# Mutating a minibinder against a Luteolibacter DUF2190 protein

The starting design was a helical minibinder of 69 residues, set against a DUF2190 family protein from Luteolibacter, or possibly one domain of it. All structures and binding outcomes here are computed predictions, not laboratory measurements.

Target: METYQDTPYHPFKEAVLDALLNKEGYLVELGTAADTVQIATSANNAIGVVAEKQEGNSHVTIRLLGKGGTVKVVAGGVIAKGGNVIWGTGGKVVNSATGNTIGRKLTQGNSADGDVIEIVDAFRTLA

Starting binder: SSEEAEFEALTEEIVRDPRLRRNQLRLMFGEMAEAAASYSDDEIRALLRQNYGDNFEDFREFYAMVLAA

Backbone model:
Amino acid sequence: METYQDTPYHPFKEAVLDALLNKEGYLVELGTAADTVQIATSANNAIGVVAEKQEGNSHVTIRLLGKGGTVKVVAGGVIAKGGNVIWGTGGKVVNSATGNTIGRKLTQGNSADGDVIEIVDAFRTLA
Amino acid sequence: SSEEAEFEALTEEIVRDPRLRRNQLRLMFGEMAEAAASYSDDEIRALLRQNYGDNFEDFREFYAMVLAA
């Protein structure tokens, strides 16, 4: 038996088949059913980001947050390089002014809503 | 420096002008802009400094977007 216990990628299920289709880069939270995930509805619940979704497959690959390295996420607004980000509406990331953040933008330039950006995967608390 | 002075001047234009502030919030927060509308003047200054204080070229680009929005 072979396991991948230390990788940041883990399979989860969708409660509704294909609910996460075309949602690569969106933040997810645990769903109510066993082993399921859904688009995150708050920053406190977000566990990871959709890494890969194939149409018709009930399993979805999630990149867990808090594992370090860099993560591709979808921006929900204009975010500067180095900008701190939090969960935003629909599972995109937006700027953070205070509180707990999920990362900082590494990608050069200003993002636009819907852009795939790269963030460092490091939680911070802003004062 | 002259760039620091310009950064502060443009920041104050956003803070002072309700239209520019609304545009800035829509650009930065998207659909959550209404929730962000309660930020104080000092919170807006801090947000712009945190995002752009070390990258004036990107700030100029952002300011142009705020004006055009």
């Amino acid at each position: 038996m072979e396991t991948y216990q230390d990788t940041p990628y883990h399979p989860f299920k969708e409660a509704v088949l294909d609910a996460l289709l075309n949602k690569e880069g969106y933040l997810v939270e645990l769903g109510t059913a066993a082993d399921t995930v859904q688009i995150a509805t708050s920053a406190n619940n977000a566990i990871g980001v959709v890494a890969e979704k194939q149409e018709g497959n009930s399993h979805v690959t999630i990149r867990l947050l808090g594992k370090g390295g860099t993560v591709k996420v979808v921006a929900g607004g204009v975010i500067a390089k180095g900008g701190n980000v939090i969960w935003g509406t629909g599972g995109k990331v937006v700027n953070s002014a205070t509180g707990n953040t999920i990362g900082r933008k590494l990608t050069q330039g200003n993002s636009a809503d819907g852009d795939v950006i790269e963030i460092v995967d490091a939680f911070r608390t802003l004062a | 420096s002259s760039e620091e002075a310009e950064f502060e001047a443009l920041t104050e234009e956003i803070v002072r002008d309700p239209r520019l502030r609304r545009n800035q919030l829509r650009l930065m927060f998207g659909e959550m802009a209404e929730a962000a509308a309660s930020y104080s003047d000092d919170e807006i200054r801090a947000l712009l400094r945190q995002n752009y204080g070390d990258n004036f070229e990107d700030f100029r680009e952002f300011y142009a977007m705020v004006l055009a929005a």

The binder's second helix lay against target Val78 and Asn95, while the residues just after it reached the strand running from Trp87 to Thr89. Its fourth and fifth helices met target loops at Val78, Ala80 and Asn110. Each trial mutated the baseline, meaning the best design so far.

## Trial 1: Y39M

Binder Tyr39, in a loop, packed on target Ala97. What Y39M did, basically, was boost predicted binding, and it entered the baseline. Met39 kept the same contact; perhaps a flexible hydrophobic chain fitted the small alanine more easily than a rigid ring.

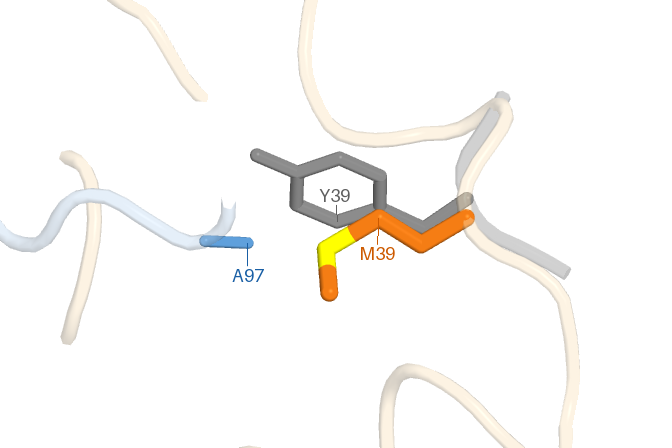
Y39M beside target Ala97, with the old side chain gray, the new one orange and target residues blue. Each close-up shows one of several predicted models, with close polar atoms joined by dashes; only those that persist from model to model count as bonds in the text.

## Trial 2: L27G and F62Y

Binder Leu27 and Phe62 both packed on target Val78, and Leu27 also hydrogen-bonded to it, backbone to backbone. Versus the baseline, this variant was predicted to be a far weaker binder. No reliable pose emerged. Removing the leucine side chain and adding a hydroxyl could each have spoiled the hydrophobic cover over the valine.

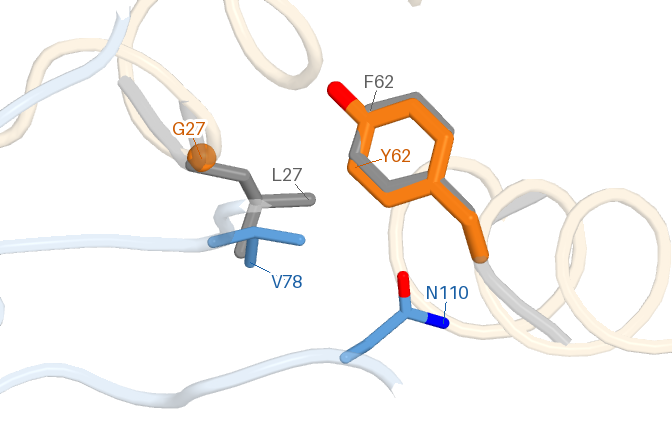
L27G and F62Y with target Val78 and Asn110.

## Trial 3: M28N

Binder Met28 packed on target Asn95 and hydrogen-bonded to it through the main chain. Predicted affinity following M28N turned out much lower, and the binder could not be placed with confidence. Asparagine offers the same backbone groups, so the long, nonpolar side chain probably mattered.

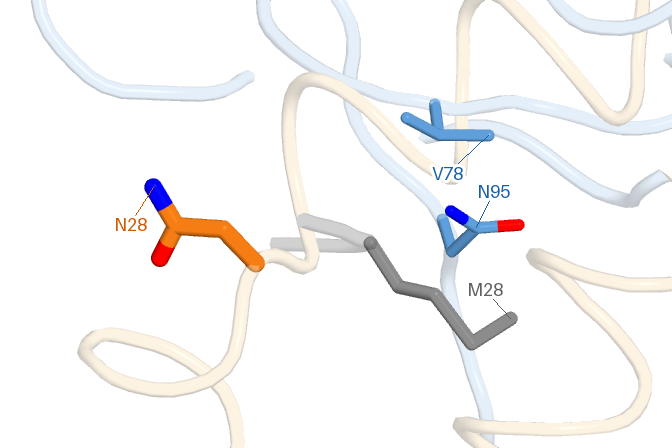
M28N, overlaid on the earlier pose, with target Val78 and Asn95.

## Trial 4: F29K and N51I

Binder Phe29 rested on target Asn95, and binder Asn51 on target Ala80. What the pair did was sharply reduce predicted binding, leaving the docking uncertain. A charge replacing the aromatic ring may have been costly, but the branched isoleucine could also have been responsible.

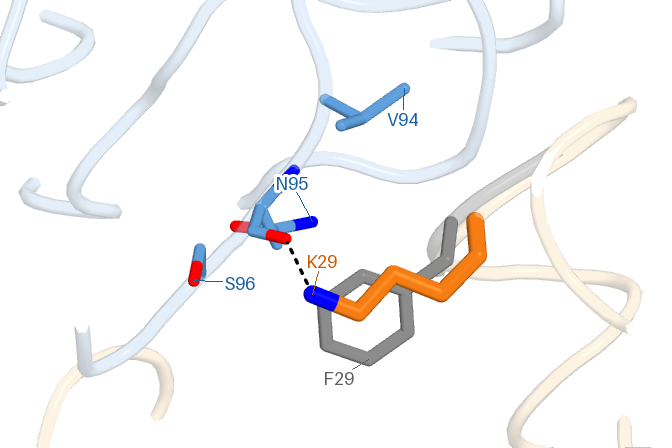
F29K with target Val94, Asn95 and Ser96.

## Trial 5: M28E and E61F

Binder Met28 sat against target Asn95, while Glu61, in the fifth helix, hydrogen-bonded to target Asn110. This variant was probably a much weaker binder than the baseline, and it found no convincing pose. Either change could explain that: one put charge at a packing position, and the other removed a hydrogen-bonding side chain.

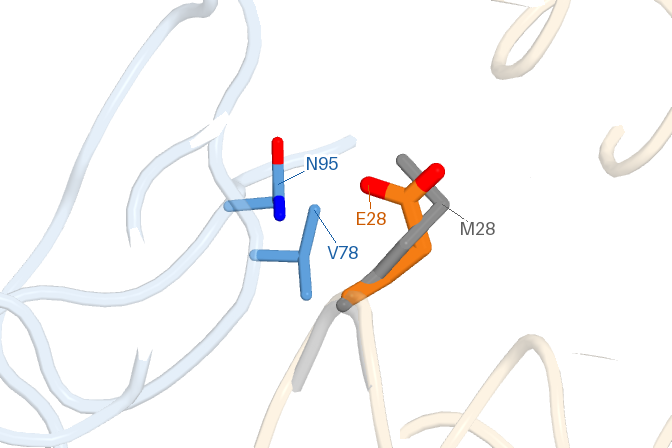
M28E, overlaid on the earlier pose, with target Val78 and Asn95.

## Trial 6: D58S

Binder Asp58 hydrogen-bonded through its backbone to target Asn110. Computed affinity after D58S came out lower. Ser58 only grazed Asn110, and although binder Phe29 gained packing on target Val94, the Glu61 bond to Asn110 and the Met28 backbone pairing with Asn95 disappeared. The aspartate may have helped position the fifth helix.

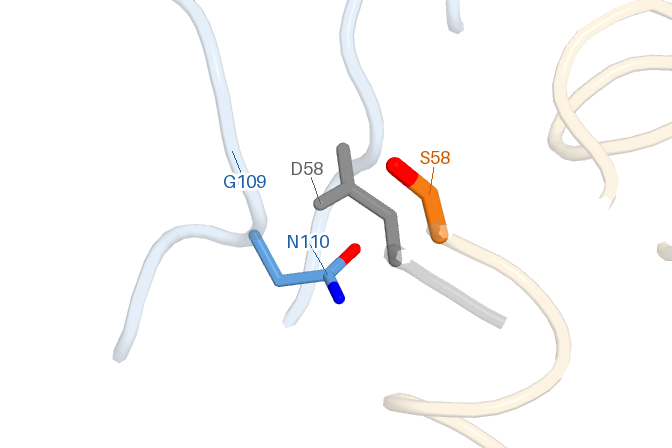
D58S with target Gly109 and Asn110.

## Trial 7: Q24M and M32N

Binder Gln24 had no steady target contact, and Met32, opening the third helix, packed on target Trp87. Together, the mutations boosted predicted binding greatly, and both joined the baseline. Met24 stayed clear of the target, but Asn32 hydrogen-bonded to the backbone of Trp87 and Thr89 and to the Thr89 side chain, and packed on Val94. An amide suits a strand's exposed polar groups, making Asn32 the likelier contributor, though it was not tested alone.

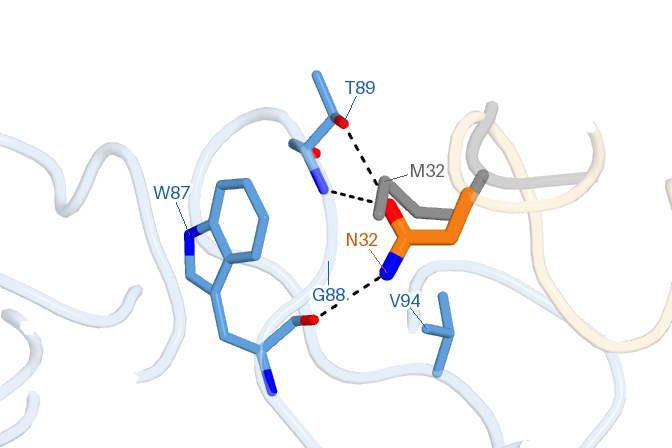
M32N with target Trp87, Gly88, Thr89 and Val94.

## Trial 8: M28H and Y52A

Binder Met28 lay on target Asn95; binder Tyr52 packed on target Ala80 and Asn110 and hydrogen-bonded to the latter. Against the baseline, the variant was predicted to bind far more weakly. Its placement was unreliable. Alanine could not plausibly bridge those loops as tyrosine had, and histidine may have been a poor substitute for methionine.

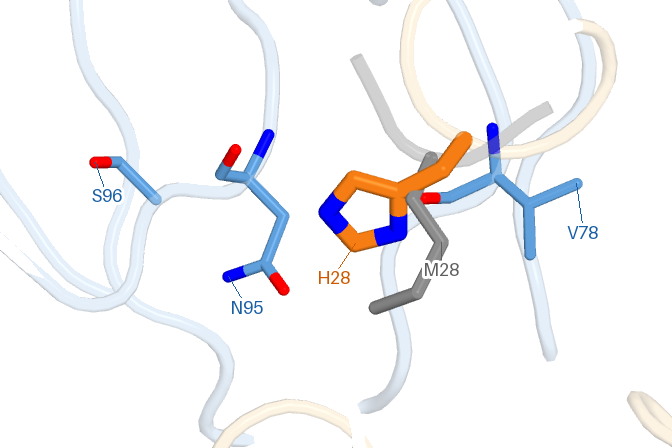
M28H with target Val78, Asn95 and Ser96.

## Trial 9: E31L and F62S

Binder Glu31 packed on target Thr89, and binder Phe62 on target Val78. Modelled affinity following these mutations turned out much lower, with no trustworthy pose. A small polar serine would probably leave the valine poorly covered, although Leu31 may have shared the blame.

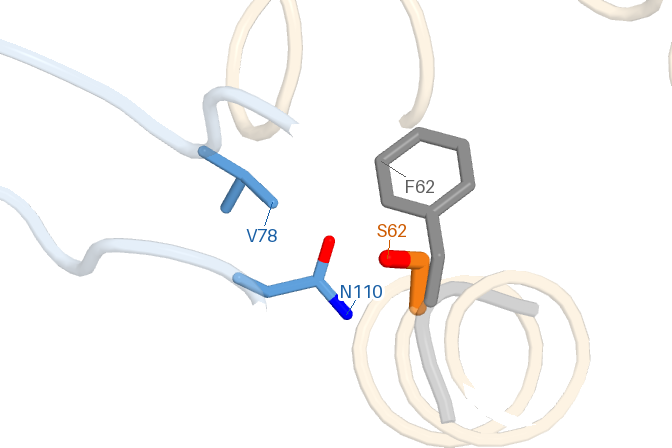
F62S, overlaid on the earlier pose, with target Val78 and Asn110.

## Trial 10: S2A and N51S

Binder Ser2 made no lasting target contact, while Asn51 packed on target Ala80. What these mutations did, basically, was leave predicted binding about as it was, so neither was kept. Ala2 remained off the interface, and Ser51 brushed target Ala80, Lys81 and Asn95. Binder Met39 regained packing on Ala97, and Met65 on Asn110, without evident benefit.

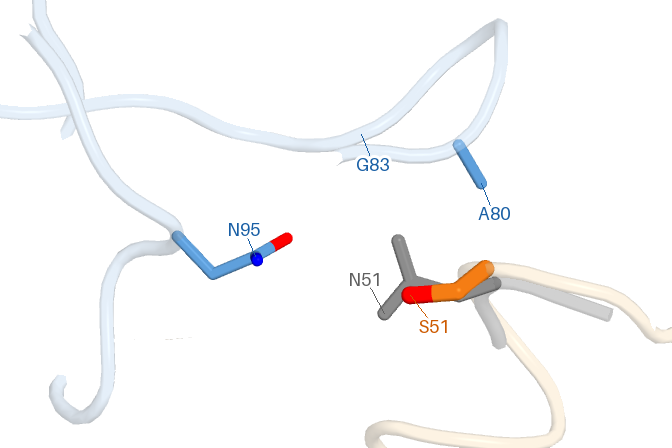
N51S with target Ala80, Gly83 and Asn95.

## Trial 11: L27N

Binder Leu27 held target Val78 through both packing and backbone pairing. Versus the baseline, L27N was probably a far weaker binder. Asn27 kept both interactions, so the contacts alone did not explain the drop. Setting a polar amide against a hydrophobic valine may have carried a desolvation cost.

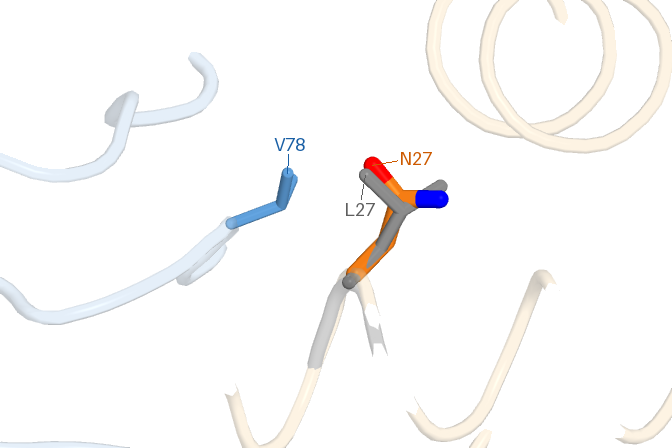
L27N with target Val78.

## Trial 12: M28L and D58N

Binder Met28 and Asp58 made backbone hydrogen bonds to target Asn95 and Asn110, respectively. Predicted affinity after these conservative changes was much lower, and no dependable pose was found. Position 28 may need methionine's unbranched shape as well as its hydrophobicity, but losing the charge at 58 was another possible cause.

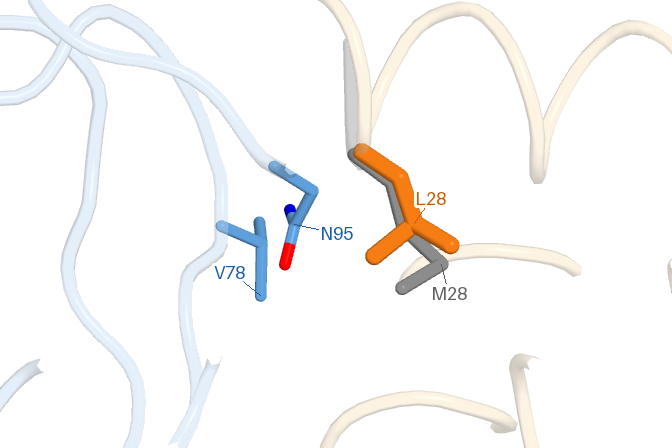
M28L with target Val78 and Asn95.

## Trial 13: N32V

Binder Asn32 hydrogen-bonded to target Trp87 and Thr89 and packed on Val94. What N32V did was reduce predicted binding drastically. Val32 made only a glancing contact with Thr89. Its side chain cannot hydrogen-bond, which supported the idea that the amide had driven the gain in trial 7.

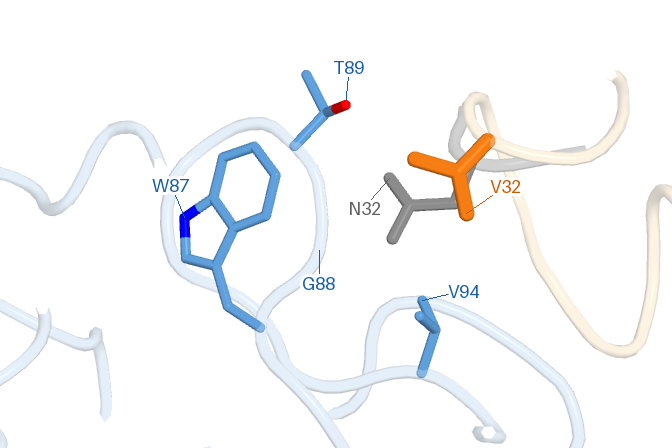
N32V with target Trp87, Gly88, Thr89 and Val94.

## Trial 14: L27G

Binder Leu27, packed and backbone-paired with target Val78, was this time changed to glycine alone. The variant was probably a weaker binder than the baseline. Gly27 kept the backbone bond but lost the packing. The drop was smaller than with asparagine, suggesting that an empty space beside the valine cost less than a polar group.

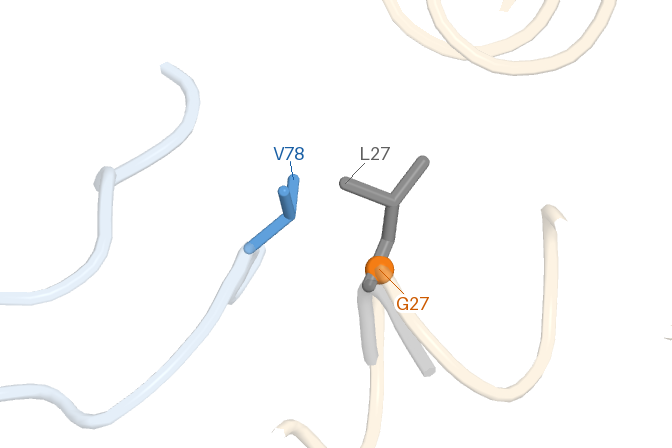
L27G with target Val78.

## Trial 15: E34P and N51S

Binder Glu34, early in the third helix, had no persistent target contact, and Asn51 rested on target Ala80. Predicted affinity following the pair turned out higher, and both were carried forward. Pro34 stayed off the target, while Ser51 again skimmed Ala80, Lys81 and Asn95. Binder Gln50 gained a hydrogen bond to the target Gly82 backbone, Met39 regained Ala97, and Asn32 added packing on Gly88 while losing its Trp87 bond. Since N51S had shown no benefit alongside S2A, proline may have helped by stiffening the helix's first turn, though it was never isolated.

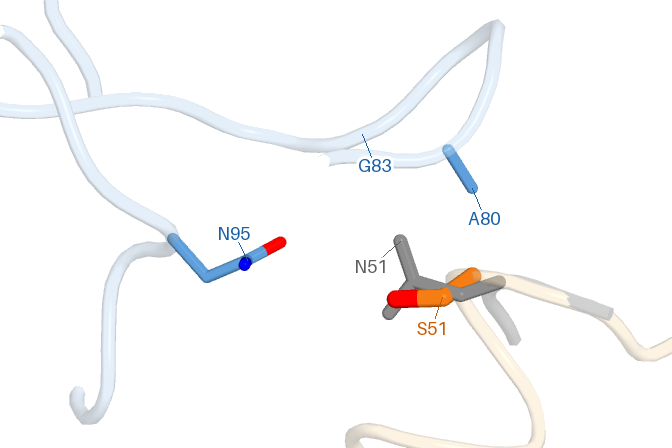
N51S with target Ala80, Gly83 and Asn95.

## Trial 16: L10M and A69Q

Neither binder Leu10 nor the terminal Ala69 steadily touched the target. These mutations left predicted binding essentially unchanged and were not kept. Both new residues remained outside the interface, which probably explained the indifference. Binder Gln50 gained a hydrogen bond to target Asn84, while Asn32 lost its packing on Val94.

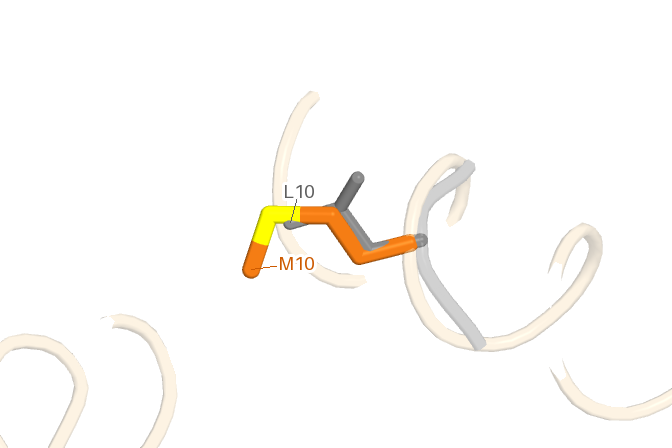
L10M, with no target residue near enough to draw.

## Trial 17: Q50L and M65F

Binder Gln50 hydrogen-bonded to the target Gly82 backbone, and Met65 packed on target Val78 and Asn110. Compared with the baseline, this variant was expected to be a much weaker binder. Leu50 lost the bond and scarcely reached Asn84, while Phe65 kept only Val78. Either the missing amide or the less adaptable ring could have been responsible.

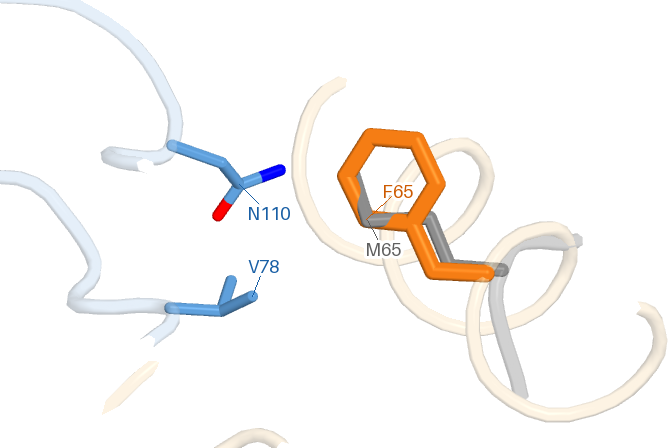
M65F with target Val78 and Asn110.

## Trial 18: Q50H and D58S

Binder Gln50 bonded to the target Gly82 backbone, and the Asp58 backbone to target Asn110. Computed affinity following these mutations turned out far lower. His50 instead packed on and hydrogen-bonded to Asn84, and Ser58 kept the Asn110 bond, but binder Phe29 lost Ala97 and Asn32 lost Val94. D58S had already been unfavorable alone, so the histidine's share was unclear.

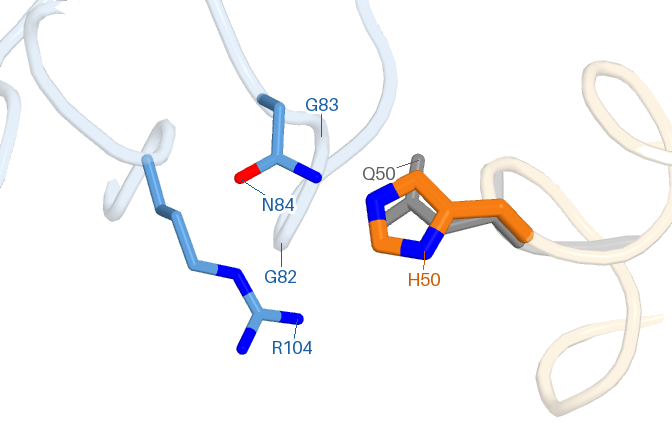
Q50H with target Gly82, Gly83, Asn84 and Arg104.

## The best design

The best design came from trial 15 and carried Q24M, M32N, E34P, Y39M and N51S. It was predicted to bind far better than the start, with a confidently modelled interface.

Final binder: SSEEAEFEALTEEIVRDPRLRRNMLRLMFGENAPAAASMSDDEIRALLRQSYGDNFEDFREFYAMVLAA

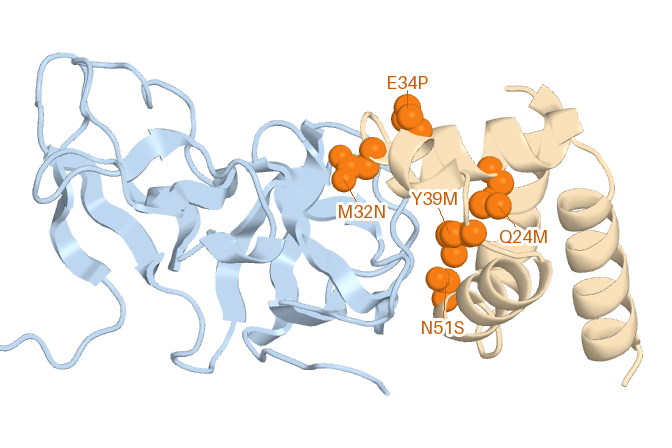
The final complex, with the target pale blue, the binder pale orange and side chains differing from the start as orange spheres.

## What this target wants

The predictions favored hydrophobic cover for target Val78, supplied by binder Leu27, Phe62 and Met65, with Leu27 also pairing through its backbone. They favored Met28 and Phe29 against target Asn95, and methionine over tyrosine at binder position 39, beside Ala97. Every variant replacing Met28 fared far worse, though only asparagine was tested alone.

Elsewhere, the predictions favored well-placed polar groups: binder Asn32 at target Thr89, Gln50 at the Gly82 backbone, and Tyr52, Asp58 and Glu61 around Asn110. The evidence for Gln50, Tyr52 and Glu61, like that for Phe29, Phe62 and Met65, came only from paired mutations.

The clearest changes to avoid, by these predictions, were asparagine or glycine at binder position 27, asparagine at 28, valine at 32 and serine at 58. Preserving a contact was not enough when the new side chain's chemistry was a poor match for its partner.